# Side-chain replacements in a minibinder against a Panacea domain-containing protein

The target was a Panacea domain-containing protein from Bacillaceae.

Target sequence: MARALDVARYMIHLNNLGNAPRTGLTNLKIQKLLYYTFGMHRVMYGENLFNESISAWKYGPVVKEVYDAFKKYGYSNIEDDYWYEDYNITENEENAIVNTWKQLGQLPANILVEMTHNETPWLDAWRNDYNKVIEPRVIEEYFRQNYVATV

Starting binder sequence: SSGDFYDPEKLYKKVVKAAGELVDRLKEAVENGEDVSDVLEEARERREDYEVVLEMMKEDPKFSKIAAELVKILEELVKLLRELEGEEEQ

Backbone model:
């Protein structure tokens, strides 16, 4: 089981390898990609990618611990330089990260935000006055029904 | 499967749906005589984002129908932006 920050650092590493998205990599974009990677990993492997909570914030799902780590960049691109060989990332976790990066990493951050705003996992948590945490099972069920490629 | 986790067709259809809804919100704000400033600024920013997605769709001919849908929405969005900006210039 990874730490959410290690997943984020792996994505920053991928960005630095010259597979960079056309729109750059910001704190906002990493948060959306963490959410989508978490959902993929749940569906594919039946396990949480990380144990940190994902919460519904105004601009989509957020992992607070990772948000705080990159808060210093504000709205600017993250410029940290990370190497993946120093991360505690399993093969399954790597597969989820790489596949999410390949398919979604080129999408602009605000497109990803729009997507999450129109999906029940964020919507239901955002409208819940008692608890903004997006439950892993809710994410998994939504992704299974709405994202998995049909044979 | 094609080896992709996310079905690319489902992914792109979500983007097209969101683009259509943004155009509808802008039209409703104009029609109702509402202050369009926030929606107009959102629309300007999203236009560039949708153009990026359109370029991605065009890299594979199997998405040509979905790309054509997005083109129609973007043409409508550009028309609305020009009308509102033209009014501001007068």
């Amino acid at each position: 089981m990874a730490r959410a920050l290690d997943v984020a650092r792996y994505m920053i590493h991928l960005n630095n390898l010259g597979n960079a998205p056309r729109t750059g990599l910001t704190n906002l974009k990493i948060q959306k990609l963490l959410y989508y990677t978490f959902g993929m990993h749940r569906v594919m492997y039946g396990e949480n990618l990380f144990n940190e909570s994902i919460s519904a914030w105004k601009y989509g799902p957020v992992v607070k611990e990772v948000y705080d780590a990159f808060k210093k960049y504000g709205y600017s691109n993250i410029e940290d330089d990370y190497w993946y060989e120093d991360y505690n990332i399993t093969e399954n976790e790597e597969n989820a990260i790489v596949n999410t990066w390949k398919q979604l990493g080129q999408l602009p951050a605000n497109i990803l935000v729009e997507m999450t705003h129109n999906e029940t996992p964020w919507l239901d948590a955002w409208r819940n006055d008692y608890n903004k945490v997006i439950e892993p099972r809710v994410i998994e069920e939504y992704f299974r029904q709405n994202y998995v490629a049909t044979v | 499967s094609s080896g992709d986790f996310y079905d690319p067709e489902k992914l792109y259809k979500k983007v097209v749906k969101a683009a259509g809804e943004l155009v509808d919100r802008l039209k409703e704000a104009v029609e109702n005589g509402e202050d369009v400033s926030d929606v107009l600024e959102e629309a300007r920013e999203r236009r560039e984002d949708y153009e990026v997605v359109l370029e991605m769709m065009k890299e594979d001919p199997k998405f040509s129908k979905i790309a054509a849908e997005l083109v129609k929405i973007l043409e409508e969005l550009v028309k609305l932006l020009r009308e509102l900006e033209g009014e501001e210039e007068q």

All structures and effects on binding described here were computed, not measured.

1. D4Q replaced an aspartate in the binder's N-terminal loop that rested against target Q103. The variant was predicted to perform worse than the starting design. Q4 only grazed target Q103 and A149, and binder F5 lost its backbone hydrogen bond to Q103. The short, acidic side chain may have seated the loop better.

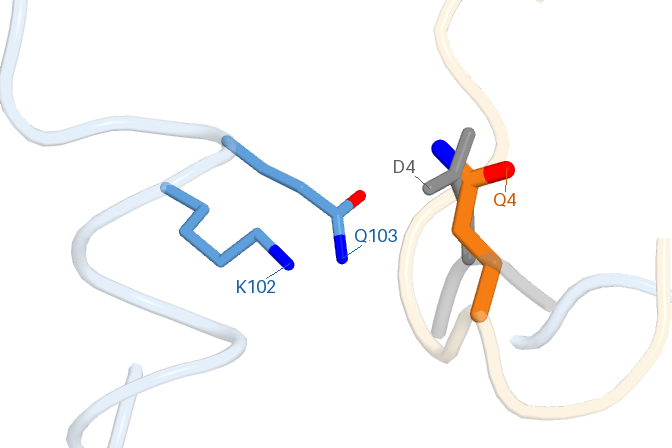
D4Q beside target K102 and Q103, with the old side chain gray, the new one orange and target residues blue. The close-ups each come from a single predicted structure, whose polar contacts are dashed; the description keeps to bonds found in a majority of the models.

2. E21M replaced a helix 1 glutamate that brushed target N118. The change was predicted to enhance affinity and was adopted in the working design. M21 lay against N118, and the backbones of binder G3 and F5 gained hydrogen bonds to target N99. Shedding a negative charge near the target's acidic E114 and E119 may have helped.

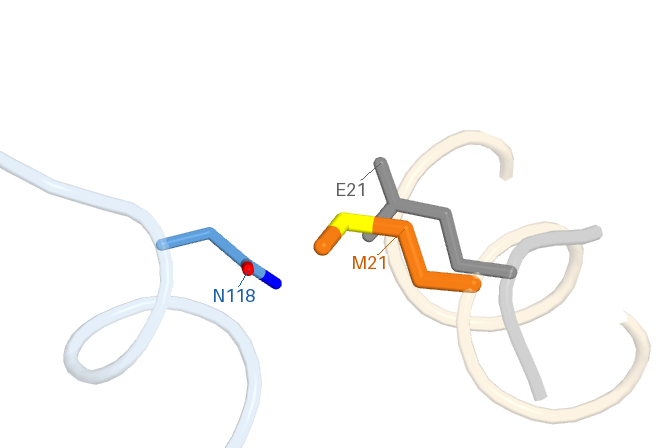
E21M beside target N118.

3. K14W replaced a helix 1 lysine that formed a salt bridge with target E119, hydrogen-bonded to Y142 and touched Y147. The variant was predicted to bind far worse. W14 lay against target E114, M115 and N118 instead. A bulky, uncharged ring apparently could not compensate for the lysine's polar bonds.

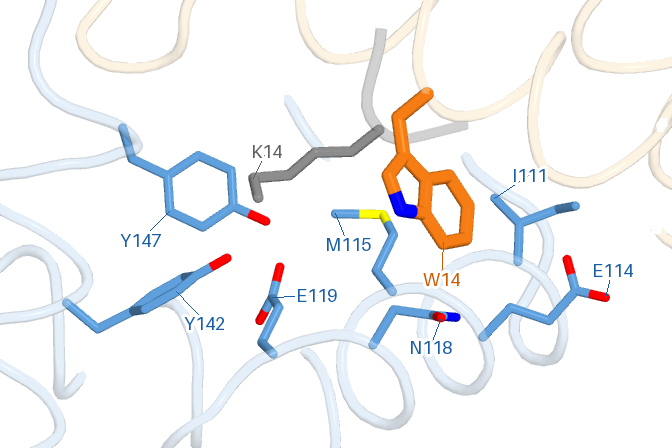
K14W among target E114, M115, N118, E119, Y142 and Y147.

4. D4L returned to the loop aspartate beside target Q103. The computed verdict was a severely impaired binder. In a shifted pose, L4 contacted target V43, M44 and V148, while binder F5 lost M40 and V43. The leucine probably competed for its neighbor's hydrophobic patch, and aspartate again appeared the better fit.

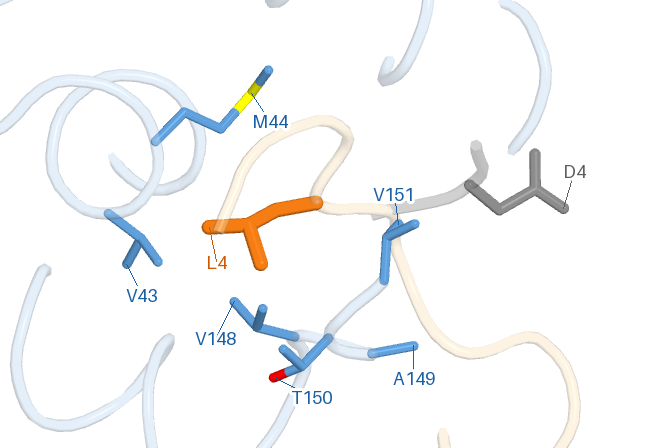
D4L near target V43, M44 and V148, with the old binder laid onto the new pose.

5. D7W replaced a loop aspartate that touched target A149 and whose backbone hydrogen-bonded to that of Y147. The modelled result was a large loss in affinity. W7 entered the pocket of target Y36, M40, Q103, L104, F143 and Y147, where binder Y6 had sat, and Y6 took over the former contacts of D7. The loop had slipped by one residue, which likely outweighed the burial of the new ring.

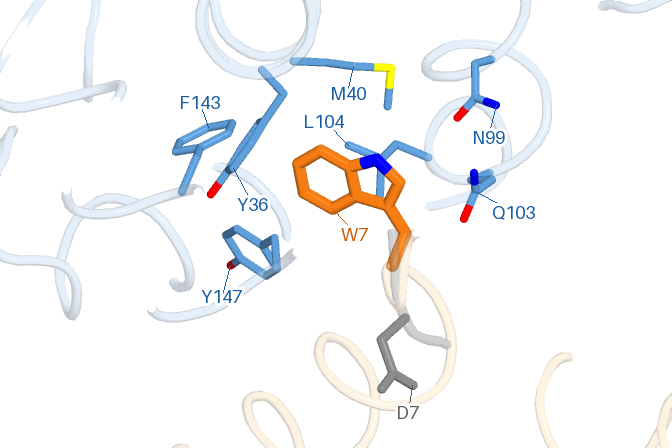
D7W among target Y36, M40, Q103, L104, F143 and Y147.

6. P8K replaced a proline at the start of helix 1 that lightly touched target Q103. It left the binder's predicted potency about the same and was not kept. K8 hydrogen-bonded to the Q103 backbone, but binder F5 lost target V43 and V148, and Y6 lost contact with Y36. Gains and losses may have cancelled.

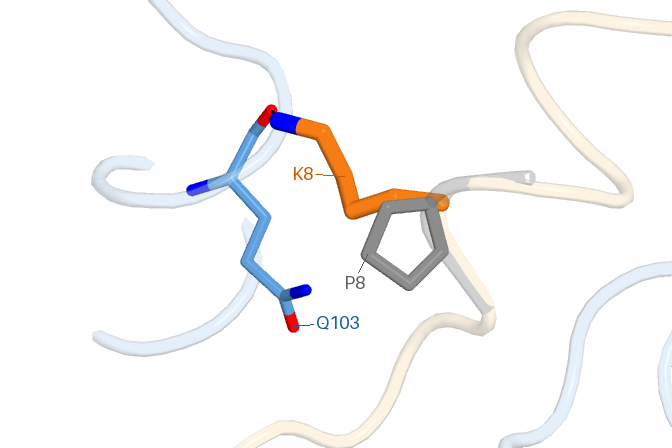
P8K beside target Q103.

7. Y6E replaced the loop tyrosine that filled the target pocket and hydrogen-bonded to T100 and the Y36 backbone. The variant was predicted to perform far worse than the working design. E6 touched only target A149, while binder F5 moved toward T100, Q103 and L104. The largely hydrophobic pocket presumably could not accept a carboxylate in place of a ring.

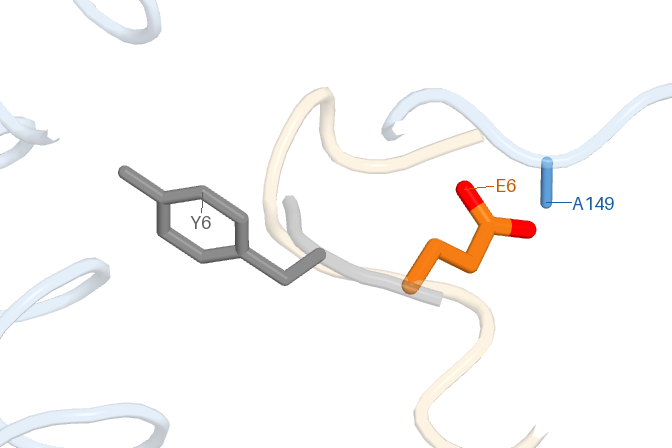
Y6E beside target A149, with the old binder laid onto the new pose.

8. G3S+D49N changed a loop glycine whose backbone bonded to target N99 and a helix 2 aspartate lying against target P108 and I111. The pair was predicted to reduce affinity sharply. S3 barely reached N99, whereas N49 kept the aspartate's contacts and binder R46 gained a salt bridge with target E114. Losing glycine's flexibility could have mattered, but the replacements were not tested separately.

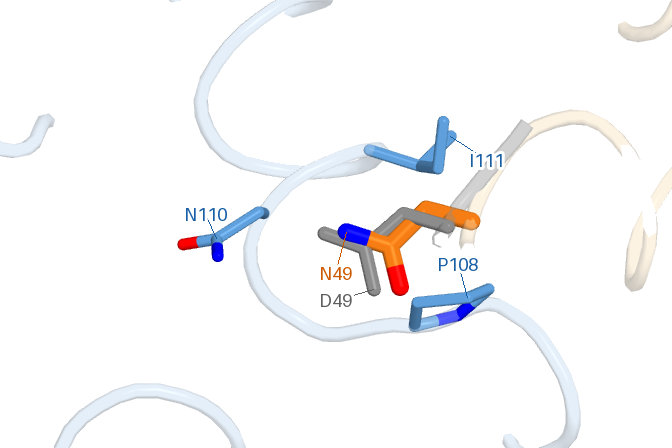
D49N beside target P108, N110 and I111.

9. K10H+E59Q changed a helix 1 lysine, which touched target Y147 and hydrogen-bonded to the V148 backbone, and a helix 2 glutamate with no lasting target contact. The variant was expected to bind worse. H10 still touched Y147 but bonded to the target N146 backbone, and Q59 stayed clear of the target. Binder D7 lost its backbone bond to Y147, suggesting that lysine's reach had helped secure the loop, although E59Q may also have contributed.

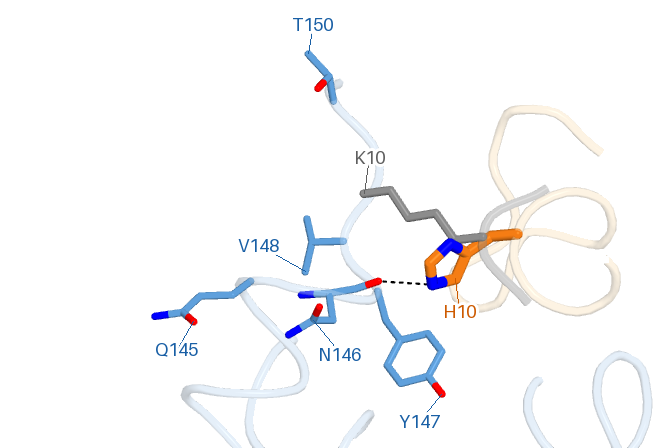
K10H beside target N146, Y147 and V148.

10. K10D+V53L changed the same lysine and a helix 2 valine that lay against target L107 and I111. The predictions indicated a greatly impaired binder. D10 made no lasting target contact, L53 retained only I111, and binder D7 again lost its bond to target Y147. This was consistent with a need for a long hydrogen-bond donor at position 10, though the share due to V53L was unknown.

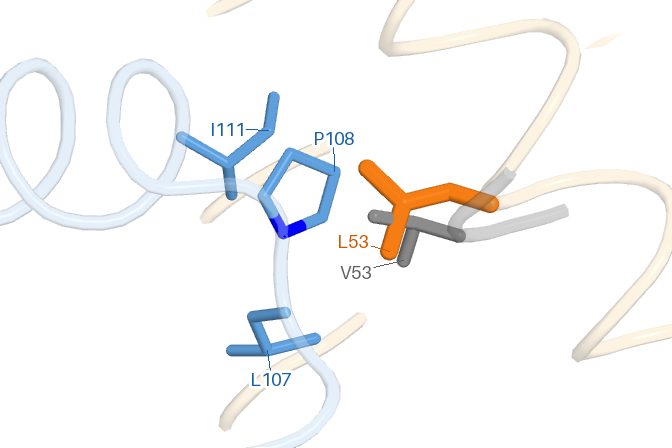
V53L beside target L107, P108 and I111.

11. Y6N+L11V changed the pocket tyrosine and a helix 1 leucine that contacted target L104, L107 and M115. A loss in affinity relative to the working design was predicted. N6 only skimmed target N99, Q103, Y147 and A149, while V11 touched L104 and Y147. Both side chains were smaller, and poorer filling of the hydrophobic surface probably explained the loss.

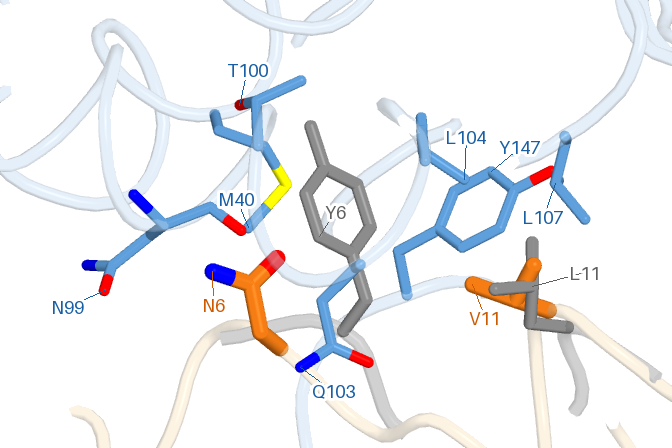
Y6N+L11V among target M40, T100, Q103, L104, L107 and Y147.

12. Y6D replaced the pocket tyrosine alone. It rendered the binder far less potent in the predictions. D6 lay outside the pocket, hydrogen-bonded to the target A149 backbone, and binder F5 shifted toward target T100, L104 and Y147. As with glutamate and asparagine, a smaller polar side chain seemed unable to do the work of the ring.

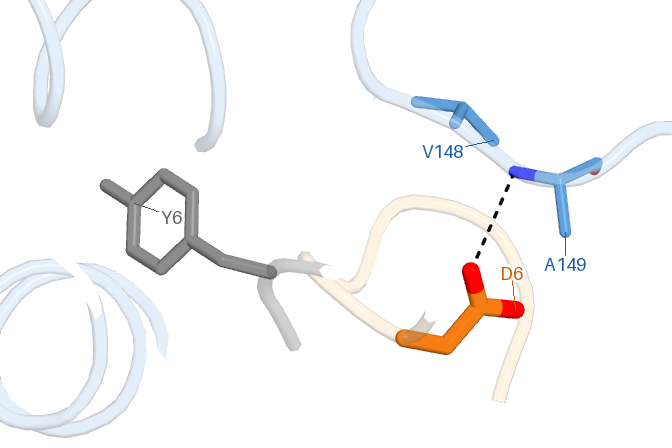
Y6D beside target V148 and A149, with the old binder laid onto the new pose.

13. F5L+L22M changed the loop phenylalanine that covered target M40, V43, M44 and V148, and a helix 1 leucine with no persistent target contact. The variant was predicted to perform better and became the working design. L5 touched target M40, M44 and N99 and gained a backbone bond to A149, while M22 reached E114. Binder K14 lost its salt bridge with target E119 but bonded to N146. A better-seated loop or wider helix contact could account for the gain, and neither replacement could be credited alone.

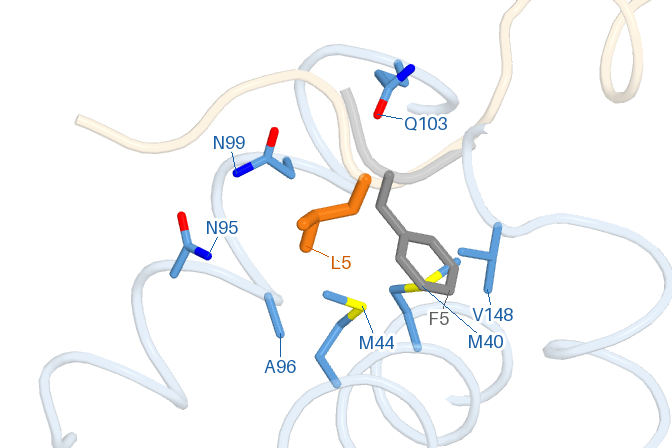
F5L among target M40, M44, N99, Q103 and V148.

14. Y50E+V52Y changed two helix 2 residues: a tyrosine that touched target I111 and hydrogen-bonded to E114, and a valine against target P108. The pair was predicted to reduce affinity. Y52 contacted target R22 and P108 and bonded to Q106, but E50 had no lasting partner. Exchanging a ring for a negative charge near target E114 plausibly cost more than Y52 added, though neither was tested alone.

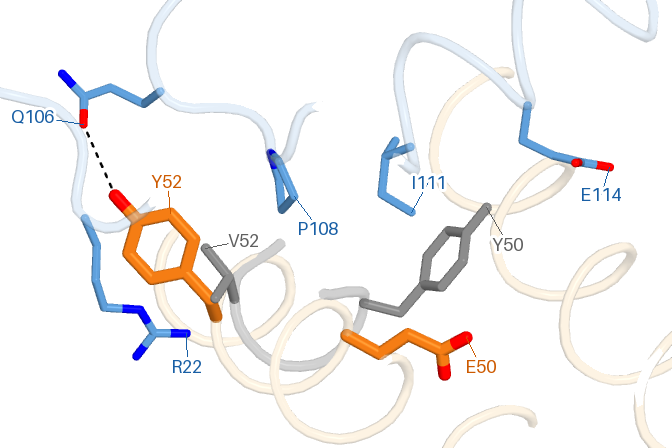
Y50E+V52Y among target R22, Q106, P108, I111 and E114.

15. M21S replaced the helix 1 methionine lying against target N118. The variant was predicted to bind about as well and was not kept. S21 hydrogen-bonded to N118. Since two quite different neutral residues served similarly, the gain in round 2 may have come mainly from removing the glutamate.

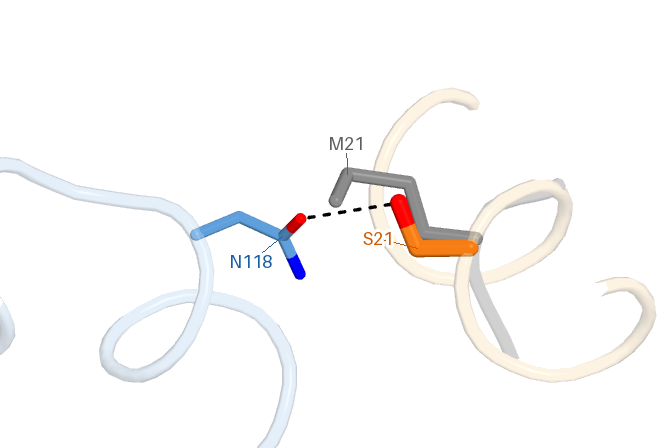
M21S beside target N118.

The best design was that of round 13, carrying F5L+E21M+L22M. Its interface was modelled with confidence, and it was predicted to bind far better than the starting design.

Final binder sequence: SSGDLYDPEKLYKKVVKAAGMMVDRLKEAVENGEDVSDVLEEARERREDYEVVLEMMKEDPKFSKIAAELVKILEELVKLLRELEGEEEQ

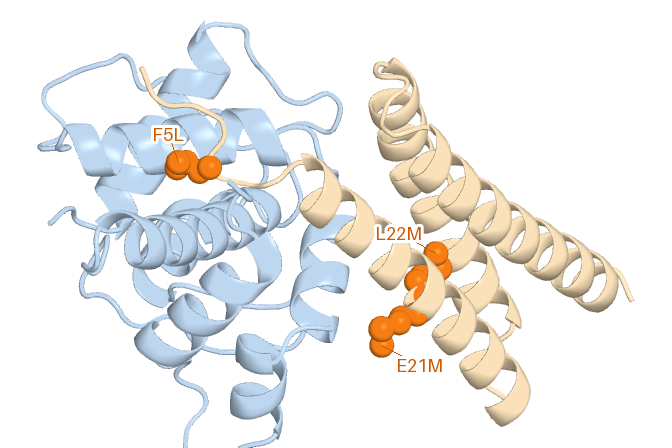
The final complex, with the target pale blue, the binder pale orange and the side chains that differ from the start as orange spheres.

Against this target, the predictions favored a well-seated N-terminal loop, with Y6 filling the pocket of target Y36, M40, T100, L104 and Y147. Around it, they favored a hydrophobic residue at binder position 5 against target M40 and M44, aspartate at 4, which finally formed a salt bridge with target K102, and aspartate at 7, whose backbone paired with target Y147.

In helix 1, they favored long hydrogen-bond donors at 10 and 14, directed toward target Y142, N146 and V148, and a neutral residue at 21, facing target N118. Binder L11, V15, Y50, V52, V53 and M56 covered the target's hydrophobic surface from L104 to I111, although none was tested alone. The predictions disfavored smaller polar or acidic residues at 6, tryptophan at 14, and hydrophobic residues at 4 or 7 that pulled the loop out of register. Variants bringing acids to 10 or 50 also fared worse, each alongside a second replacement.